# A minibinder for a Bacillota phosphoesterase

The target is a phosphoesterase from Bacillota.

Target sequence: MSAEIIIASDSHGRSDVLHQLQKAYPEADLFLHCGDLEDSPTKFPGWVFVRGNNDWEPDMPEDRVLKIMNHKIYVCHSHRLPYRDKDKALAVRALENGCDIAIYGHTHVSKIERVNGVLEINPGSLLFPRDGNPPSYARLIFHDDGQTEAEIIFEPDWPFQESREDKKKNRGWNWFW

Starting binder: MPLTSAEVRERLREAMRAYAAEIKRLEDQDEIQAKIEEWWTEEAQRLLEQVGDARLYKEASRFVRAFERIRQ

Backbone model:
């Protein structure tokens, strides 16, 4: 049995994309947001959240451990990890929790890499990447043959279109004044 | 004693049935959405977090998607 996880992060109030992702992936097993939602998580039933450094809701957990198939996934925003060697610190956290996968956010830089045997995924930012790439999210797929696939999906390749009004709101349109 | 995945599944399904019955009596889209949000917040997340089982998350997501038309 295969499984699919849709991973987003650092949306900073660009919250309509979360609903569009649910529409685009009707067969996904889990919708996971790695923090800095800056909106009420109760508006997004079906999404699982961790707290980012800009989130104010008291009930958002700092981290989570999730089980799926034969994998365990550690999830945190990572804002409490050191900036230098964050990848190594995250791998330590994952291994301490018996996890083979770690998913994080905060940096606004999409990344997939293996660190000390842990598959680490940052989906990037849904709003404002800091590395020159477009906004992004990630897909994580566990295949029946035991293969794990992860990919970053950048905004030009998103399976949905924003309305003209949402594009104006989300891109900070230059006013002709 | 912590609940098993089977016990969480049963409680989750009981809550889904109760909320589905309430939602079916509503016609106002904002009220329906509020009821889905209430179910997710008050019932589903607390149950799902006890076991962290992705199959149970998928069941909950299917319930949410069944009423997705409210947002369209």
């Amino acid at each position: 049995m295969s499984a699919e996880i849709i991973i987003a992060s650092d949306s900073h109030g660009r919250s309509d994309v979360l609903h569009q992702l649910q529409k685009a992936y009707p067969e996904a097993d889990l919708f996971l947001h790695c923090g800095d939602l800056e909106d009420s998580p109760t508006k997004f039933p079906g999404w699982v959240f961790v707290r980012g450094n800009n989130d104010w809701e008291p009930d958002m957990p700092e981290d989570r451990v999730l089980k799926i198939m034969n994998h365990k996934i550690y999830v945190c925003h990572s804002h409490r990890l050191p900036y230098r060697d964050k990848d190594k610190a995250l791998a330590v956290r994952a291994l301490e929790n018996g996890c083979d996968i770690a998913i994080y956010g905060h940096t606004h830089v999409s990344k997939i890499e293996r660190v000390n045997g842990v598959l680490e995924i940052n989906p990037g930012s849904l709003l404002f990447p800091r590395d020159g790439n477009p906004p992004s999210y990630a897909r994580l797929i566990f295949h029946d043959d035991g293969q794990t696939e992860a990919e970053i999906i950048f905004e030009p390749d998103w399976p949905f279109q924003e309305s003209r009004e949402d594009k104006k709101k989300n891109r900070g349109w230059n006013w002709f004044w | 004693m912590p609940l098993t995945s089977a016990e969480v599944r049963e409680r989750l399904r009981e809550a889904m049935r109760a909320y589905a019955a309430e939602i079916k009596r509503l016609e106002d889209q904002d009220e329906i959405q509020a009821k889905i949000e209430e179910w997710w917040t008050e019932e589903a997340q607390r149950l799902l977090e006890q076991v962290g089982d992705a199959r149970l998350y998928k069941e909950a997501s299917r319930f949410v998607r069944a009423f997705e038309r409210i947002r369209q």

All structures and outcomes here reflect how a predictive model sees the interface, and none comes from an experiment.

## The loop between helices 2 and 3

The first design makes the substitution D53E in the binder's loop, where the aspartate only grazes the target's K67. Predicted affinity increases sharply, and this design becomes the template. The glutamate lightly reaches target I68 as well as K67, while binder R65 loses a hydrogen bond to the backbone of target P26. Such faint new contact does not explain so large a gain.

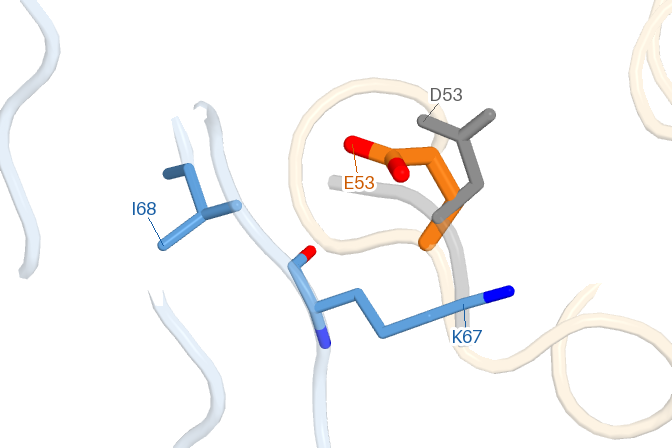
D53E beside target K67 and I68, with the old side chain in gray, the new one in orange and target residues in blue. These views use one predicted model apiece and draw its polar contacts as dashes; the text counts only contacts that most of the models share.

Next, G52S is paired with E53D. Binder G52 makes a backbone-to-backbone hydrogen bond with target K67, and E53 brushes K67 and I68. The design is predicted to bind worse and is set aside. Serine keeps the bond and packs against K67, but binder V51 loses its backbone hydrogen bond to that residue, and binder A54 leaves target L30. Either substitution could be shifting the loop.

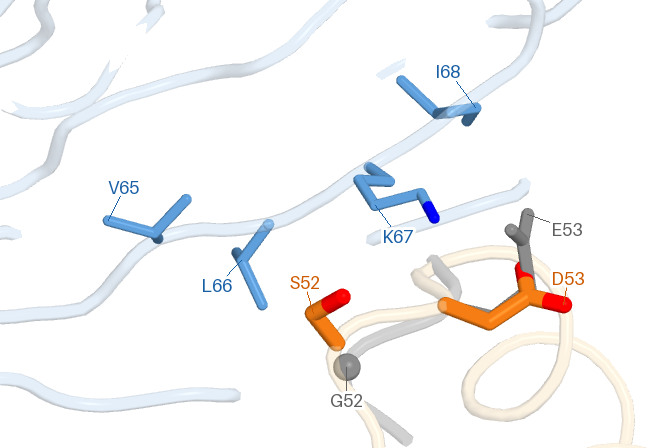
G52S and E53D with target V65, L66, K67 and I68.

## Contacts along helices 2 and 3

R55N and K58R come together on helix 3. R55 hydrogen-bonds to the backbone of target M1 and S2, packs against M1 and I68, and forms a salt bridge with D29. K58 packs and hydrogen-bonds with target E27 and D29, pairing its charge with E27. The combination is predicted to destabilize the complex severely and is dropped. No reliable binding pose emerges. Asparagine probably lacks the reach and charge for this acidic patch, though the bulkier tip of R58 may contribute.

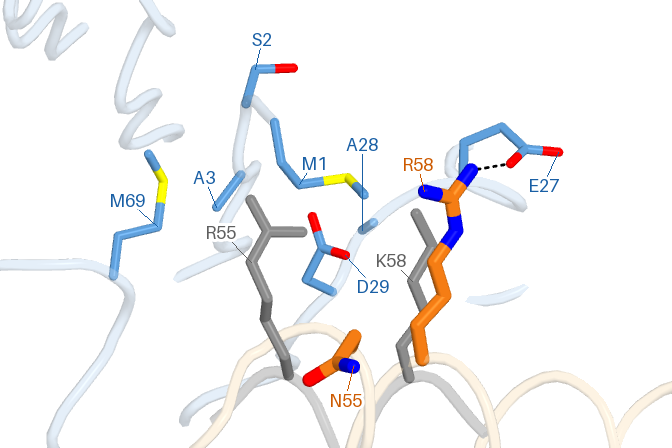
R55N and K58R with target M1, S2, E27 and D29.

On helix 2, E37R reverses the charge of a residue lying against target T42, K43 and P45. Predicted affinity decreases, so the glutamate stays. Arginine still touches K43 and P45 but loses T42, and a positive charge beside the target's lysine is plausibly unwelcome.

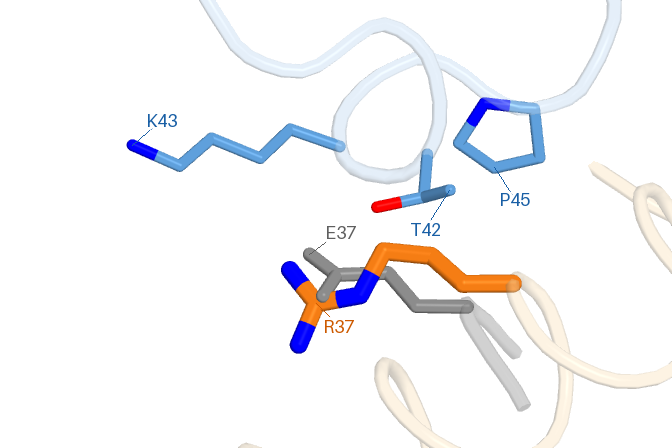
E37R with target T42, K43 and P45.

T41S changes a residue that packs against target T42, and comes with E53D, at the light contact with target K67 and I68. The pair is predicted to be very harmful and is not kept. Serine still meets T42, but the losses lie around the loop: binder V51's bond to target K67, A54's packing on target L30 and R55's bond to target S2. The first two also disappeared in the earlier E53D design, which casts suspicion on the aspartate without clearing the serine.

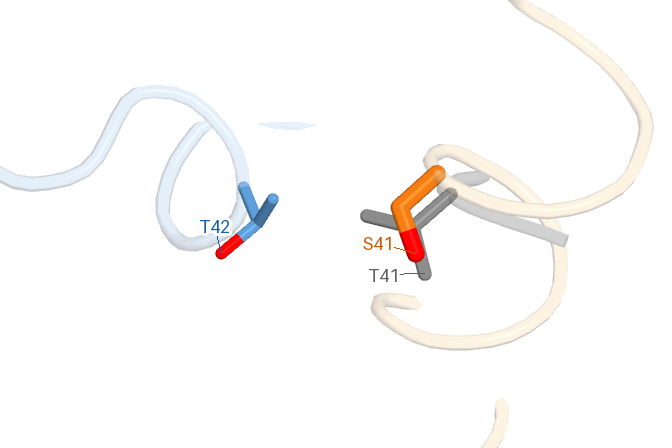
T41S beside target T42.

G52L replaces the glycine bonded to the backbone of target K67, while R65V replaces an arginine resting on target P26. This design is predicted to bind far worse, and the template stands. The model cannot place the binder with confidence. Leucine may crowd a turn suited to glycine, while valine is short and a poor helix former, so either could be responsible.

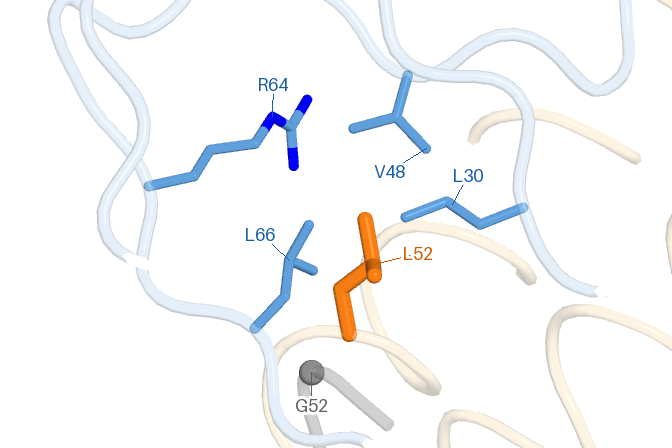
G52L, laid onto the template's pose, with target L30, V48, R64 and L66.

R65V appears again, removing the arginine from target P26, now with E22D on helix 1, where the glutamate has no consistent target contact. Predicted affinity falls steeply, and both are discarded. Again there is no dependable pose. R65V is common to these two designs, but aspartate also favors helices less than glutamate does and could weaken the binder's fold.

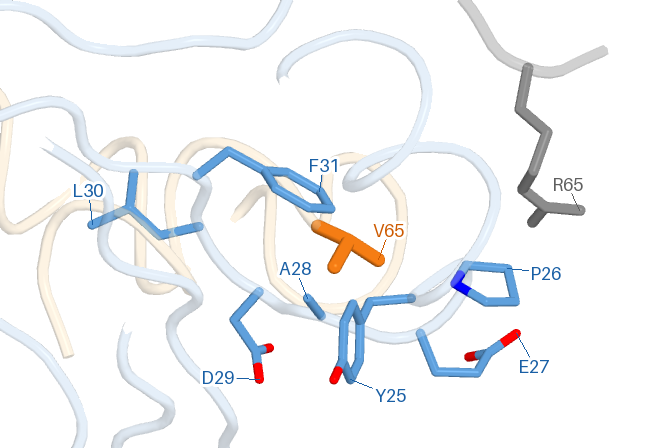
R65V, laid onto the template's pose, with target Y25, P26, E27 and their neighbors.

## The face of helix 3

A54V is combined with R62K. A54 packs against target L30 and I68 and shares a backbone hydrogen bond with K67, while R62 forms a salt bridge with target E27. The pair is predicted to stabilize the complex and passes into the template. Valine keeps the alanine's contacts and adds packing against target I5, D29 and K67, whereas K62 hardly reaches E27. Better filling of a largely hydrophobic patch is the likely benefit, although this design alone cannot separate the substitutions.

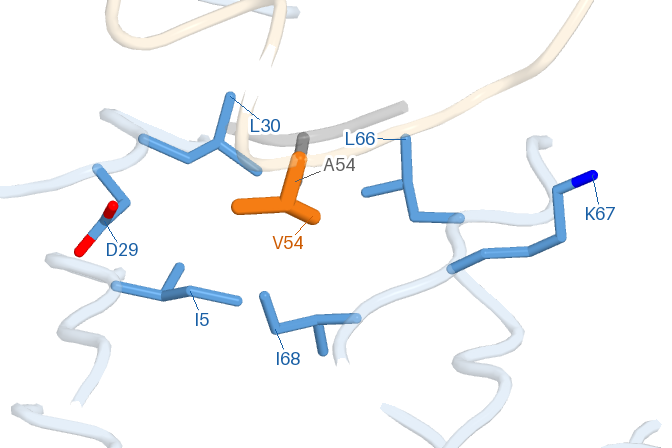
A54V among target I5, D29, L30, K67 and I68.

S61F puts an aromatic ring where serine just skims target F31 and G46. It is predicted to be harmless but no real help, and is not adopted. The ring packs against target Q22, F31 and G46, but binder R55 stops packing on target M1 and binder K58 loses its salt bridge to target E27. The gains and losses may cancel.

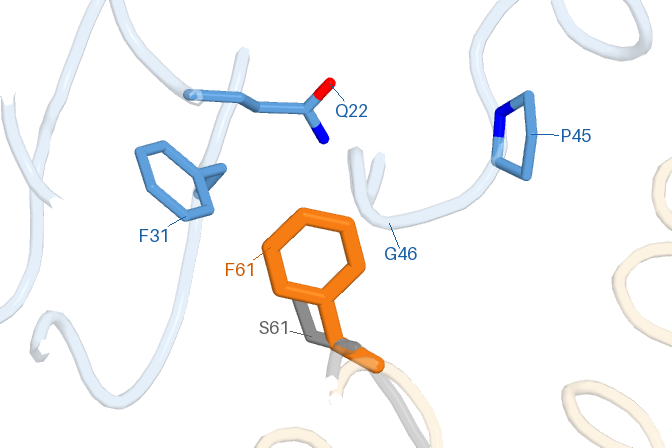
S61F with target Q22, F31, P45 and G46.

V54A, on its own, trims the side chain nestled among target I5, D29, L30, K67 and I68. Predicted affinity decreases greatly, and valine stays. Alanine touches only D29, the backbone bonds from binder V51, G52 and position 54 to target K67 all vanish, and R55 loses its bond to target M1. Since K62 is still present, valine appears to deserve the credit for the earlier gain, probably by seating the loop against the target's strand.

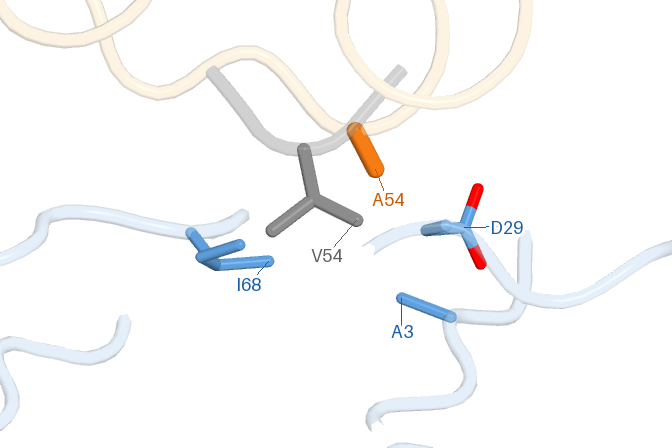
V54A, with the old binder laid onto the new pose, beside target A3, D29 and I68.

A60G alters a helix 3 residue with no regular contact to the target. The substitution is predicted to be highly destabilizing to the complex and is rejected. No convincing pose remains, and direct contacts cannot explain why. Glycine's flexibility likely weakens the helix that presents binder V54, R55, Y57 and K58.

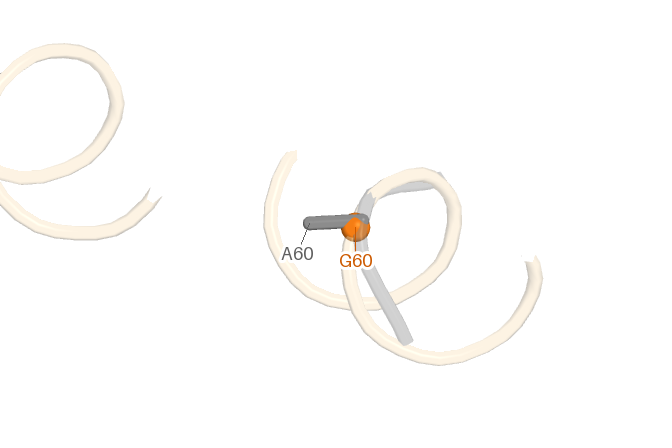
A60G, with no target residue close enough to be drawn.

## Helix 2 and the surrounding rim

T41G removes the side chain resting on target T42, and V54A accompanies it at the patch around target I5, L30 and I68. The design is predicted to bind much worse, leaving the template unchanged. Glycine scarcely touches T42. Alanine retains I68 and the backbone bond to target K67, but binder R55 loses its bonds to target M1 and S2 and its packing on I68. V54A could suffice for this result, so the cost of T41G is unclear.

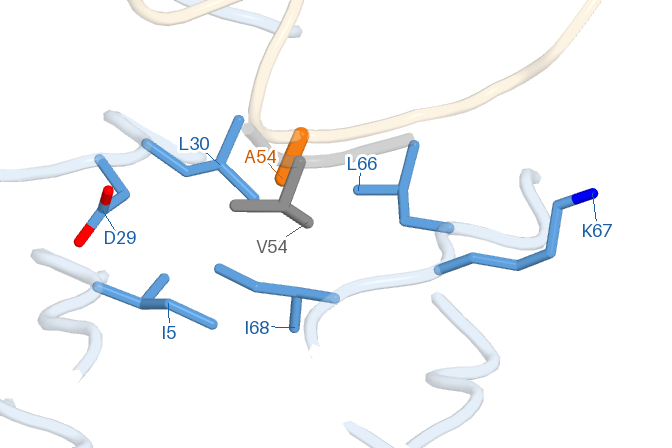
V54A with target I5, D29, L30, K67 and I68.

I36T and E37L change adjacent residues that both lie against target P45, with E37 also touching T42. Together they are predicted to be strongly harmful, and neither is retained. The binder has no well-defined pose. Threonine offers the proline less hydrophobic surface, and leucine removes a negative charge near target K43, so both are plausible causes.

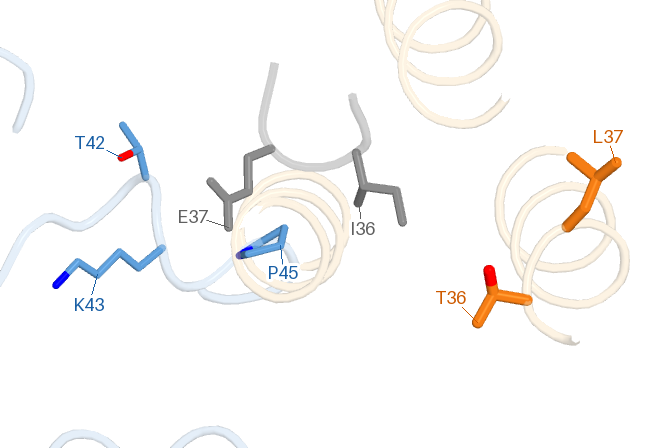
I36T and E37L, laid onto the template's pose, with target T42, K43 and P45.

E53D is now made alone, shortening the glutamate that brushes target K67 and I68. Predicted affinity is essentially unchanged, and the template keeps E53. Aspartate packs against K67, although binder V51 again loses its backbone bond there. The contrast with the first design suggests that context matters: with V54 anchoring the loop, the length of this side chain may count for less.

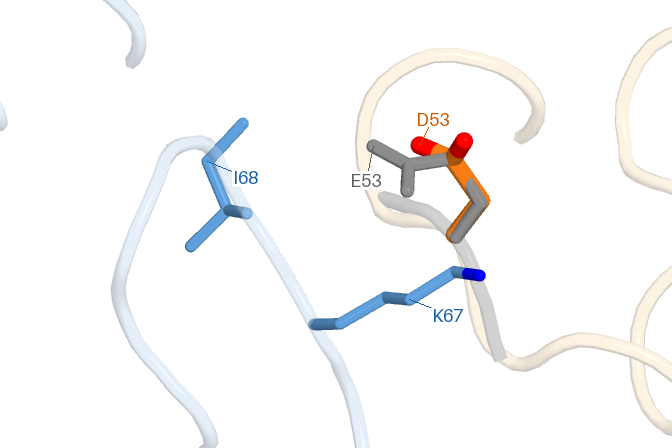
E53D beside target K67 and I68.

Near the binder's C terminus, E68Y replaces a residue in glancing contact with target P45, and Q72K one with no lasting contact. The pair is predicted to be neutral and is not carried forward. Tyrosine also only grazes P45 and lysine finds no steady partner, so these positions seem peripheral.

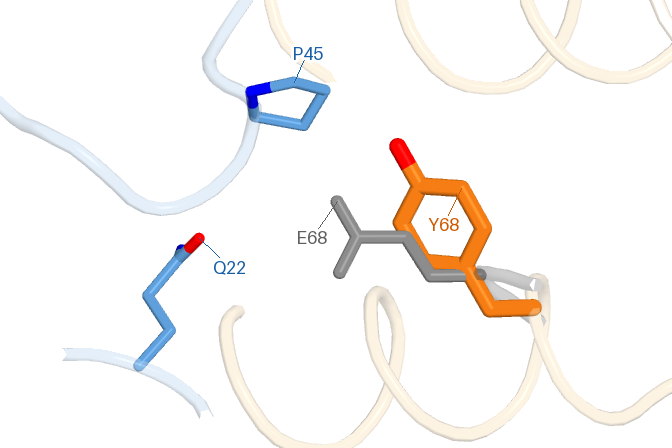
E68Y with target Q22 and P45.

T41N and E49D both fall on helix 2, where T41 packs against target T42 and E49 forms a salt bridge with target R64. Predicted affinity increases, and this becomes the template. Asparagine keeps the packing and adds a hydrogen bond to the backbone of T42, while aspartate preserves the salt bridge, and binder E37 slips off T42. The new bond is an appealing explanation, but the shorter acid could contribute too.

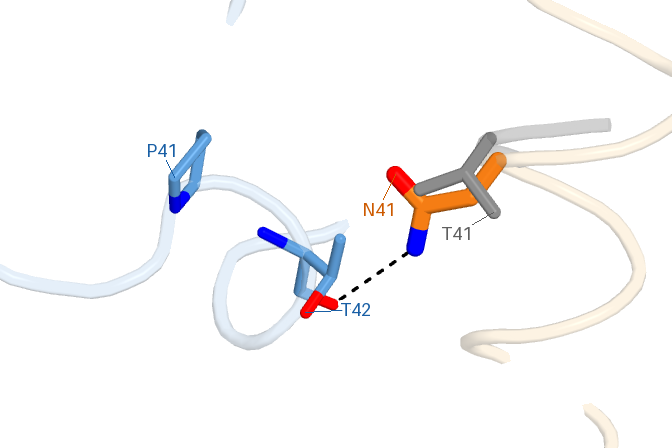
T41N with target P41 and T42.

A60G is next paired with R71K, both at helix 3 positions without steady target contact. The design is predicted to bind far worse and is set aside. As with A60G alone, the model finds no trustworthy pose. A weakened helix could account for this, so little can be said about R71K.

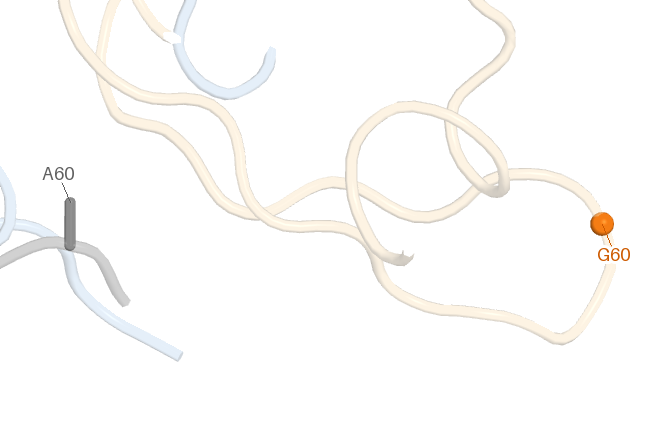
A60G, laid onto the template's pose, with no target residue near enough to be drawn.

W40T replaces the tryptophan spread across target P45, G46 and V48, and G52Q the glycine bonded to the backbone of target K67. They are predicted to destabilize the complex greatly, and neither is kept. No credible pose is found. Threonine cannot cover the same surface as the indole ring, and glutamine may strain the loop, but their effects are not separated.

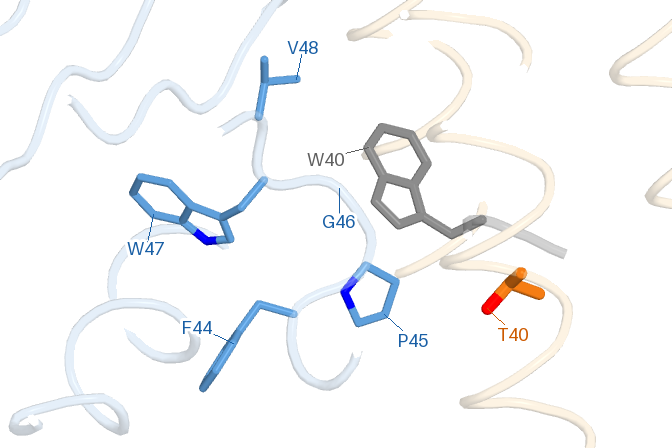
W40T, laid onto the template's pose, with target F44, P45, G46, W47 and V48.

## The interface as a whole

The best design carries T41N, E49D, D53E, A54V and R62K. It has a confidently modelled interface and is predicted to bind far better than the starting binder.

Final binder: MPLTSAEVRERLREAMRAYAAEIKRLEDQDEIQAKIEEWWNEEAQRLLDQVGEVRLYKEASKFVRAFERIRQ

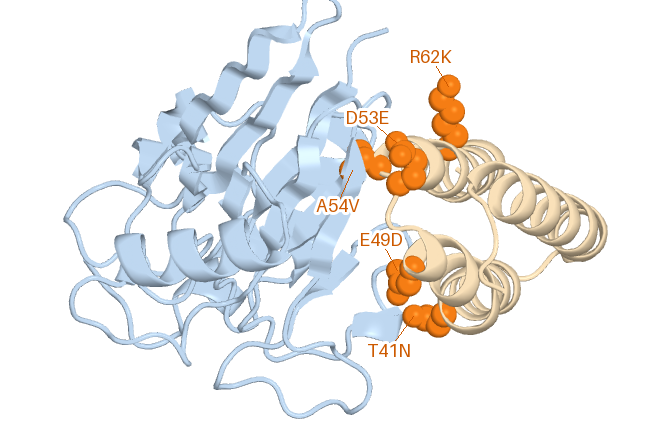
The final complex, with the target in pale blue, the binder in pale orange and side chains that differ from the start as orange spheres.

The predictions favor a binder that lays V51, G52 and V54 along the target's strand, making backbone hydrogen bonds with K67. The clearest side-chain preference is for valine over alanine at position 54, against target I5, L30 and I68. Glutamate at 53 is favored in the starting context but matters little in the later one.

Around this core, the favored design puts hydrophobic surface from I36, W40, Y57 and V64 over target L30, P45 and V48. Long, basic R55 and K58 meet the target's N terminus and its acidic E27 and D29. On helix 2, N41 bonds to the backbone of target T42 and an acid at 49 pairs with target R64, though these two were introduced only together.

The predictions argue against arginine at binder position 37 and glycine at 60, even though the latter lies away from the target. Replacing I36, W40, G52, R55, K58 or R65 also looks risky, with the caveat that each was changed only in a pair. Positions 61, 68 and 72 tolerate the substitutions tried, but extra packing brings no predicted gain when it comes at the expense of existing contacts.